Target: MKKGIIVFLFFGVLQNYANAQDVCGKAVNDGEVFSCFNSAKQAAEKTLNEEYIAAKNRIAAEYSASPADLQSYTSTLTESQRGWLKYRDGQCNLESFMAEKGTVTYDTLKDKCVARVDLERVEQLKAIPYE
Starting antibody, heavy-chain then light-chain variable domain: VH: DVQLQESGPSLVKPSQTLSLTCSVTGDSIGLDYWSWIRKFPGNRLEYMGYVDYDGSTKYNPSLKSRISITRDTSKNQYYLDLNSVTTEDTATYYCANTGRGYWGQGTLVTVSA VL: DIVLTQSPATLSVTPGNSVSLSCRASQSISFALHWYQQKSHESPRLLIKYLSTLQSGIPSRFSGSGSGTDFTLSINSVETEDFGMYFCQQVNEWPLTFGGGTKLEIK

Computed backbone of the complex, before any changes:
């Protein structure tokens, strides 16, 4: 049951990431590969920032009549996002572990990882606030 | 924003150890790699090495094991030790994360008797 | 080690004119080249990553091109704040290395 739910969620995120990977798989040289994943990372960062703001706006609309709940929910989201950023950095350090720091290989692996992890977080943020 | 600042002596005698500190604010050093770069008179830049989030290091072979880069995550600082200096080590020393475009303001270290 | 040769060493230009700065690598580095600007009494500033990716806050008059061993930084309509040193850096393989720089100065 847990594995089925995890697979379903990862399938959705993997499908979006796989589509970006498919586009990057058509690159004919290392420069096109890097540029493709760098563009995917930049797009994912933009989408993440937009959804984080949208989630805060949905919280504000839901709790407009309860300032204490609004403050508590928003504060909890802020701390959750800070913790998630530390998770993202650690995960992407693992996925780039084999690469010499500062090289193009390192940055490509980091960008590929950040793009994926960002979009996974976007799906989580879209569910906020919870019923 | 991330800010880096070098500190240490501006004058070091030949054969001694050059020791510098980089203080980092606005980000945790425990999650990224952090570098030392130096700029010689005449504008030549040299990438000296880095220390990574797990404490591992990578050094430019040109420094022949004279270099040590260490860190203290509790102080959010990392350090350069360059042993057995000569007048050829006179340079402006920068702490940096060059891939992210973060540089300190630089500190001139003169090696002179 | 990969050697980067920048030319010219000094380039004099009247503001409003366009310039091109050259960086040549001793072996192919594909596209793995960064460009930095360093003004007097300042630290280096990252302008362009990986050949042509303009960094946030850098004016669009800056652009990068080339591949393999030959790379160019272009500045369209040079402004007075653009004068200073320009360095290329290869990031293809360790040790990471810098070019010798080009000084851009007022004509």

The target is the LprI-like N-terminal domain of a *Pantoea* protein annotated as a lysozyme inhibitor. Everything below, structures and outcomes alike, is computed from models, not measured at the bench. Antibody residues are numbered straight along each chain.

The antibody sits across several target helices and the loop from Phe97 to Thr103. The heavy chain covers Lys86, Asp89 and Asn93 on a helix, then reaches Glu100 and Lys101 in the loop. There, heavy-chain Asp52 pairs with target Lys101, and heavy-chain Lys58 with target Glu100. The light chain covers target Asp30, Gly31, Phe34, Val104 and Asp107, with its Phe31 and Tyr50 at the center. Each mutant below is compared with the best design so far, the reference.

### Trial 1: heavy-chain 33, light-chain 32 and 93

This mutant has tryptophan in place of heavy-chain Tyr33, methionine in place of light-chain Ala32 and serine in place of light-chain Glu93. Its predicted affinity rises, and it becomes the new reference. Trp33 lies against the same target residues as the tyrosine did: Lys101, Gly102 and Tyr106. Met32 stays against target Val104, while Ser93 gives up only a faint touch on Thr103. Some contacts disappear elsewhere, including light-chain Leu96 against Gly102. The likely gain is the larger nonpolar surface of tryptophan and methionine, though the three mutations aren't separated.

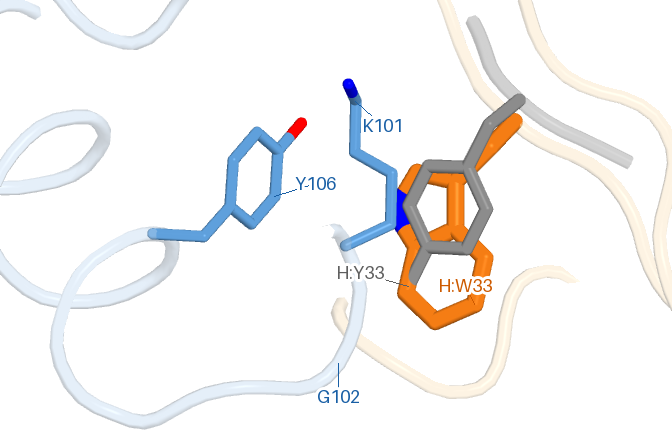
Tryptophan in place of heavy-chain Tyr33, with the old side chain in gray, the new one in orange and target Lys101, Gly102 and Tyr106 in blue. Only one of the repeated predictions is pictured each time, with dashes for its possible hydrogen bonds; the description keeps to bonds found in a majority of the models.

### Trial 2: light-chain 50 and 54

Here arginine takes the place of both light-chain Tyr50 and light-chain Leu54. The pair is predicted to be severely damaging, so the reference stays. In the reference, Tyr50 rests against target Phe34, Val104 and Asp107, and its side chain hydrogen-bonds to Asp107 and to the backbone of Thr103 and Val104. Leu54 uses its own backbone to bond with target Gln42. The mutant has no reliable modeled placement. Arginine could in principle pair with Asp107, but it lacks tyrosine's aromatic ring, which may be what this pocket misses.

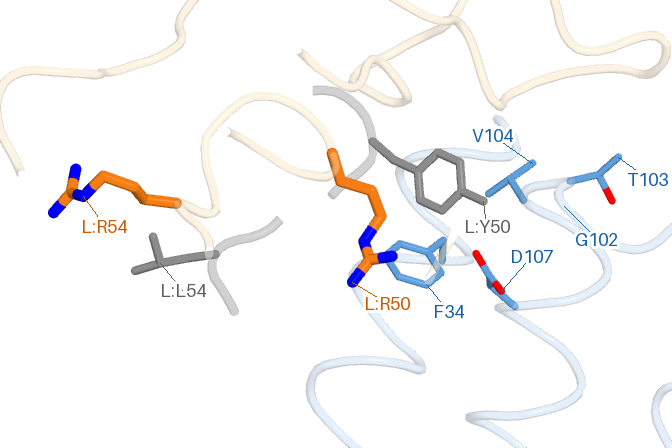
Arginine in place of light-chain Tyr50 and Leu54, near target Phe34, Gly102, Thr103, Val104 and Asp107.

### Trial 3: position 50 in both chains

Phenylalanine replaces heavy-chain Tyr50, and isoleucine replaces light-chain Tyr50. The mutant comes out far behind in the prediction, and neither mutation is kept. Heavy-chain Tyr50 lies against target Lys101; phenylalanine keeps the ring but loses the hydroxyl. On the light chain, isoleucine loses both the ring and any means of side-chain hydrogen bonding, so the tyrosine's bonds to Thr103, Val104 and Asp107 can't be remade. That is the more obvious loss, but the model can't place this mutant dependably, and the two mutations were made together.

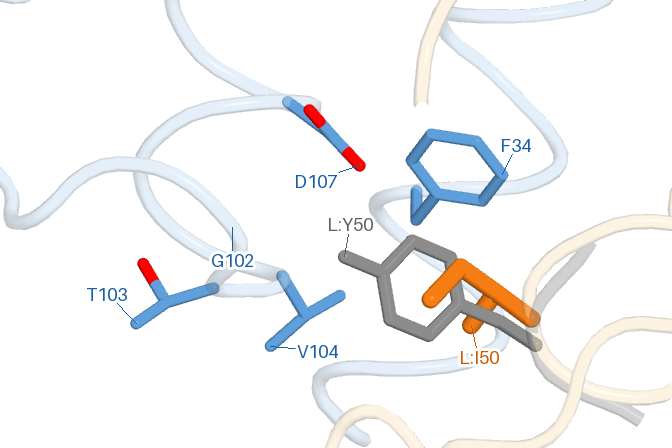
Isoleucine in place of light-chain Tyr50, laid onto the earlier design's pose beside target Phe34, Gly102, Thr103, Val104 and Asp107.

### Trial 4: heavy-chain 33 and 58, light-chain 32

Tyrosine returns in place of heavy-chain Trp33, alanine returns in place of light-chain Met32, and arginine replaces heavy-chain Lys58. Predicted affinity falls steeply; the reference is unchanged. Tyr33 still meets target Lys101 and Tyr106 but no longer Gly102, and Ala32 loses its steady contact with Val104. Arg58 keeps the salt bridge to Glu100, as expected from its matching charge. The smaller side chains at 33 and 32 are therefore the likelier source of the drop, in keeping with the first trial.

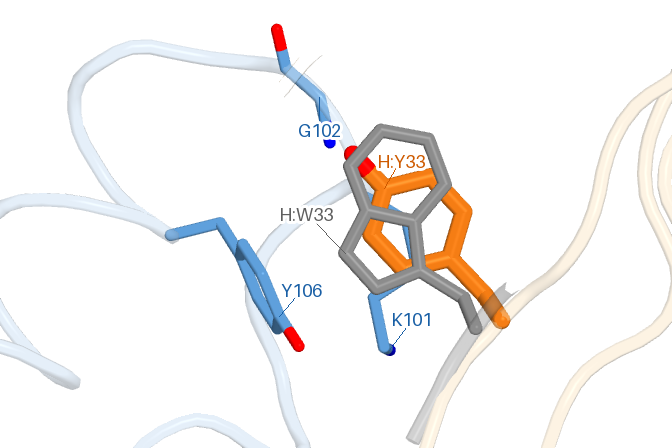
Tyrosine in place of heavy-chain Trp33, facing target Lys101, Gly102 and Tyr106.

### Trial 5: heavy-chain 31, 33 and 50

Three heavy-chain mutations arrive together: threonine in place of Leu31, arginine in place of Trp33 and isoleucine in place of Tyr50. They are predicted to destabilize the complex badly, and the reference holds. Leu31 had rested against target Lys86 and Asp89, with its backbone bonded to Asn93; Trp33 and Tyr50 had both covered Lys101. No credible pose remains to show what replaces them. One plausible problem is Arg33, which brings positive charge toward the positive Lys101, but the blame can't be divided.

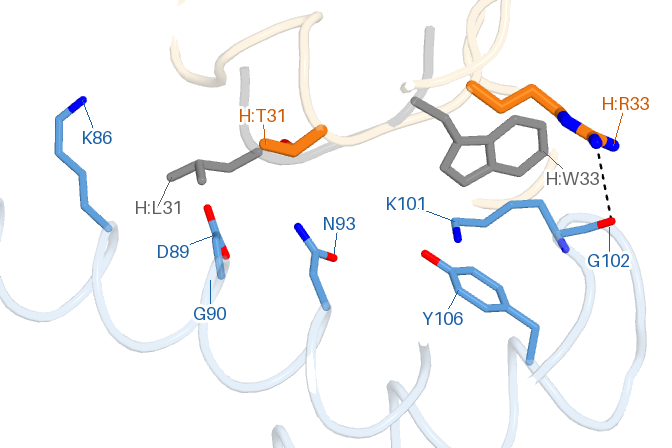
Arginine in place of heavy-chain Trp33 and threonine in place of Leu31, near target Lys86, Asp89, Gly90, Asn93, Lys101, Gly102 and Tyr106.

### Trial 6: heavy-chain 33 and light-chain 55

Now glutamate stands in place of heavy-chain Trp33, and leucine in place of light-chain Gln55. The mutant falls far behind in the prediction and is dropped. Glutamate's negative charge might seem a good match for target Lys101, yet the model finds no dependable pose. Gln55 only grazes target Asn38 and Gln42, so the loss of Trp33 looks more important. The inference is that this spot needs broad aromatic cover more than an opposite charge.

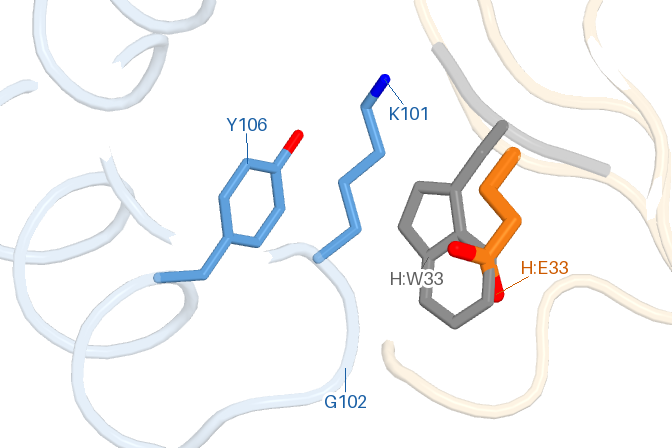
Glutamate in place of heavy-chain Trp33, near target Lys101, Gly102 and Tyr106.

### Trial 7: heavy-chain 53 and light-chain 54

Valine goes in place of heavy-chain Tyr53, and asparagine in place of light-chain Leu54. Predicted affinity falls, though less drastically than in the trials just before, and the reference remains. Tyr53 spans target Asn93 and Lys101; Val53 has only a glancing touch on Asn93. Asn54 keeps the backbone hydrogen bond to Gln42, which doesn't depend on its side chain. The contacts thus point toward valine, probably too small to cover both target residues.

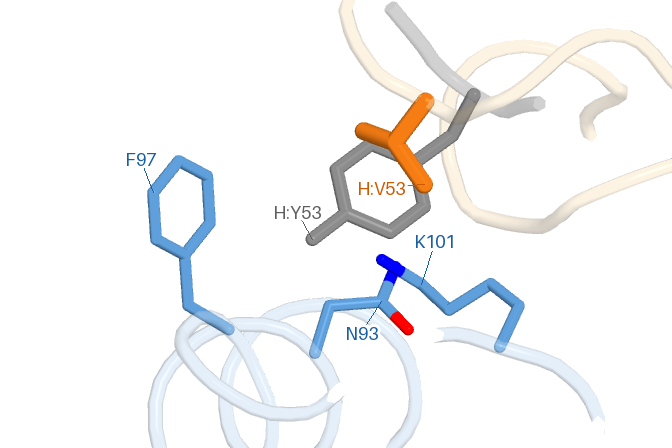
Valine in place of heavy-chain Tyr53, beside target Asn93, Phe97 and Lys101.

### Trial 8: heavy-chain 27 and 50, light-chain 53

This mutant carries leucine in place of heavy-chain Asp27, aspartate in place of heavy-chain Tyr50 and phenylalanine in place of light-chain Thr53. It is predicted to be heavily damaging, so nothing carries forward. Asp27 sits near target Asp89, a pairing of like charges that leucine would remove. Tyr50 covers Lys101, while Thr53 nestles against Phe34 and Asn38. With no trustworthy pose, the contacts can't say which mutation does the harm; the much bulkier Phe53 may simply fit poorly.

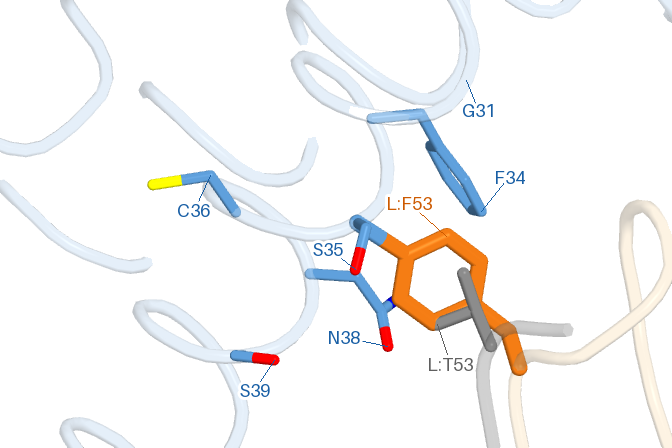
Phenylalanine in place of light-chain Thr53, near target Gly31, Phe34, Ser35, Cys36, Asn38 and Ser39.

### Trial 9: heavy-chain 50 and light-chain 31

Leucine replaces heavy-chain Tyr50, and proline replaces light-chain Phe31. The prediction puts this mutant far behind, and the reference stands. Phe31 lies against target Asp30, Gly31 and Val104, while Tyr50 covers Lys101. Both mutations remove an aromatic ring from the interface, a reasonable explanation for the loss. The model offers no firm placement for either replacement, so their shares stay unknown.

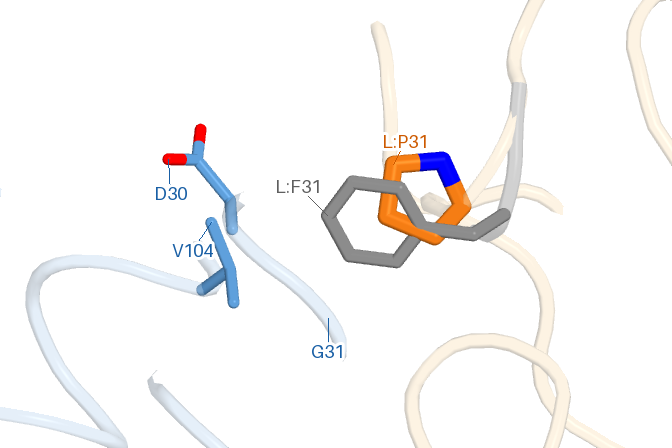
Proline in place of light-chain Phe31, near target Asp30, Gly31 and Val104.

### Trial 10: heavy-chain 28 and light-chain 30

Aspartate takes the place of heavy-chain Ser28 and of light-chain Ser30. The pair is predicted to be advantageous, and both mutations enter the reference. Neither serine had a steady target contact. Asp28 now comes just within reach of target Lys86, where opposite charges should attract; Asp30 still touches nothing on the target. The contacts favor Asp28 as the contributor, but they don't isolate it.

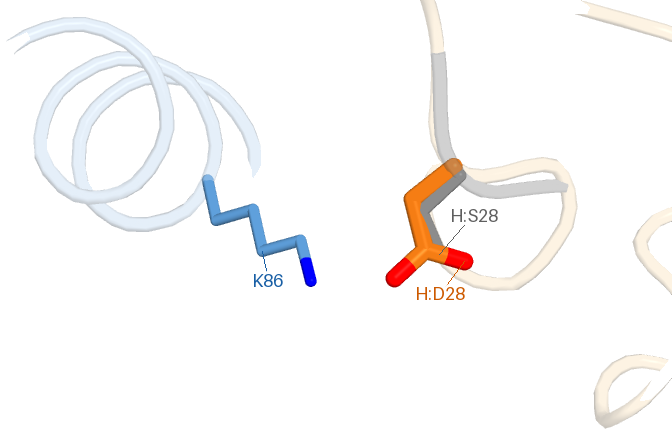
Aspartate in place of heavy-chain Ser28, near target Lys86.

### Trial 11: heavy-chain 100 and light-chain 96

Lysine stands in place of heavy-chain Arg100, and histidine in place of light-chain Leu96. This mutant comes out ahead in the prediction and becomes the reference. Arg100 had sat close to target Arg88, positive beside positive; Lys100 makes no steady contact. His96 settles against target Gly102, which Leu96 wasn't touching in the previous reference. Relief from the like charges and the new contact could each help, and nothing here separates them.

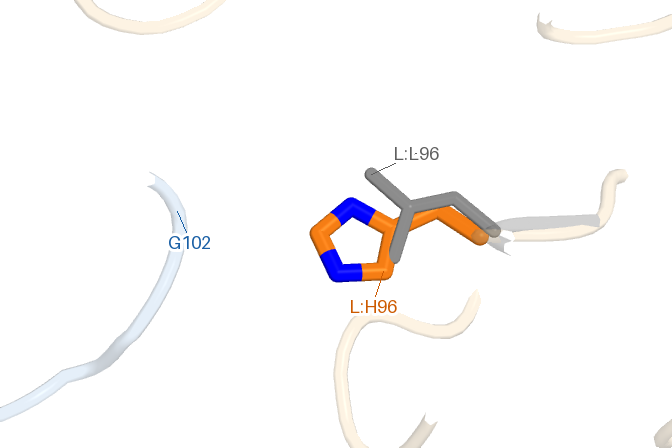
Histidine in place of light-chain Leu96, beside target Gly102.

### Trial 12: heavy-chain 58, light-chain 50 and 56

Arginine replaces heavy-chain Lys58, glutamate replaces light-chain Tyr50 and tyrosine replaces light-chain Ser56. Predicted affinity drops sharply, and the reference is retained. Glu50 would bring negative charge toward target Asp107, a likely clash of charges where Tyr50 had made a hydrogen bond. Ser56 also loses its modeled place against Gln42. Arg58 kept its salt bridge in an earlier mutant, but no reliable pose shows whether it does here.

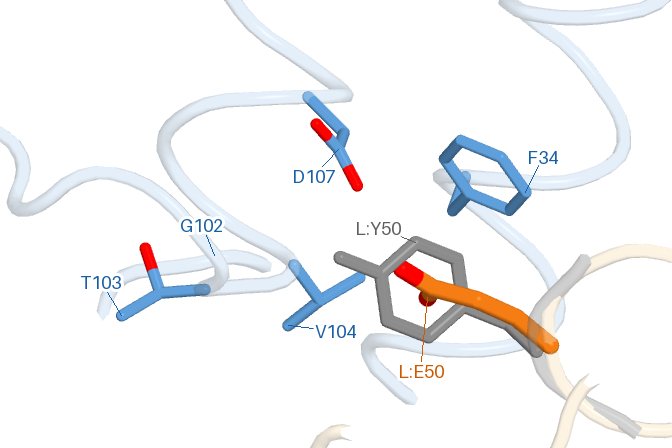
Glutamate in place of light-chain Tyr50, near target Phe34, Gly102, Thr103, Val104 and Asp107.

### Trial 13: heavy-chain 53 and light-chain 50

Methionine goes in place of heavy-chain Tyr53, and asparagine in place of light-chain Tyr50. The mutant is predicted to be strongly damaging and is not kept. Met53 holds on to target Asn93 and trades Lys101 for Phe97. Asn50 keeps only Phe34, losing Val104, Asp107 and all of the tyrosine's hydrogen bonds. Heavy-chain Lys100 gains a salt bridge with target Asp89, evidently too little to compensate. Asparagine is polar but small and has no ring, which probably explains much of the loss.

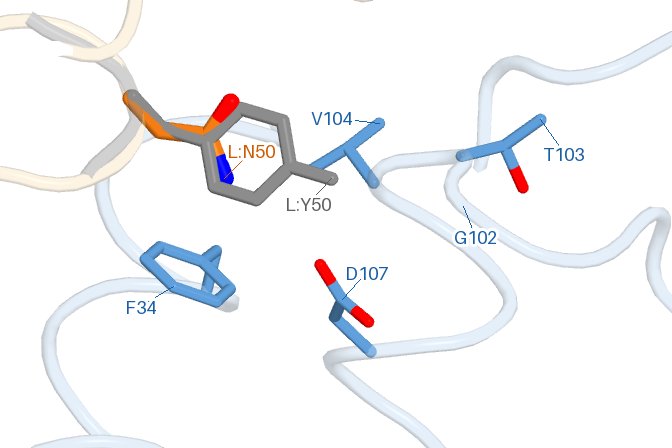
Asparagine in place of light-chain Tyr50, near target Phe34, Gly102, Thr103, Val104 and Asp107.

### Trial 14: heavy-chain 50 and 53

Aspartate replaces both heavy-chain Tyr50 and heavy-chain Tyr53. Together they come out far behind in the prediction, leaving the reference as it was. Asp53 does form a salt bridge with target Lys101, but Asp50 has no steady contact, and light-chain His96 loses Gly102. One new charge pair apparently doesn't repay the loss of two aromatic side chains.

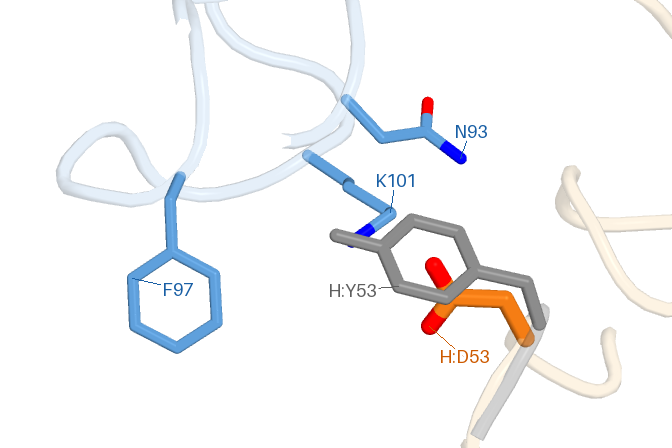
Aspartate in place of heavy-chain Tyr53, near target Asn93, Phe97 and Lys101.

### The best design

The overall best is the reference set by the mutant with heavy-chain Lys100 and light-chain His96. It is predicted to bind far better than the starting antibody, and its final model shows Asp28 in a salt bridge with target Lys86.

Final antibody, heavy-chain then light-chain variable domain: VH: DVQLQESGPSLVKPSQTLSLTCSVTGDDIGLDWWSWIRKFPGNRLEYMGYVDYDGSTKYNPSLKSRISITRDTSKNQYYLDLNSVTTEDTATYYCANTGKGYWGQGTLVTVSA VL: DIVLTQSPATLSVTPGNSVSLSCRASQSIDFMLHWYQQKSHESPRLLIKYLSTLQSGIPSRFSGSGSGTDFTLSINSVETEDFGMYFCQQVNSWPHTFGGGTKLEIK

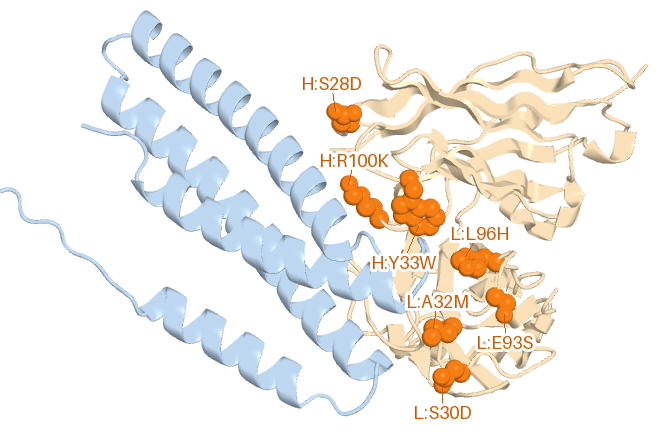
The whole final complex, with the target in pale blue, the antibody in pale orange and the side chains that differ from the start as orange spheres.

### What this target wants from a binder

The predictions favor a broad aromatic side chain at heavy-chain 33, over target Lys101, Gly102 and Tyr106. Tryptophan is in the best design, and mutants with tyrosine, arginine or glutamate there all fall behind, though always alongside other mutations.

Light-chain Tyr50 looks like the other anchor. It combines a ring against Phe34 and Val104 with hydrogen bonds around Asp107, and arginine, isoleucine, glutamate and asparagine all fail in its place. Tyrosine is also the safest choice at heavy-chain 50 and 53, although no mutant tests either position alone. Light-chain Phe31 and Met32 add nonpolar cover near Val104.

Charge helps at the edges when it is opposite: acid near Lys86 and Lys101, base near Glu100 and Asp107. The predictions advise against exchanging central aromatics for charged or small side chains, even when a new salt bridge looks possible, and against placing positive charge beside Arg88.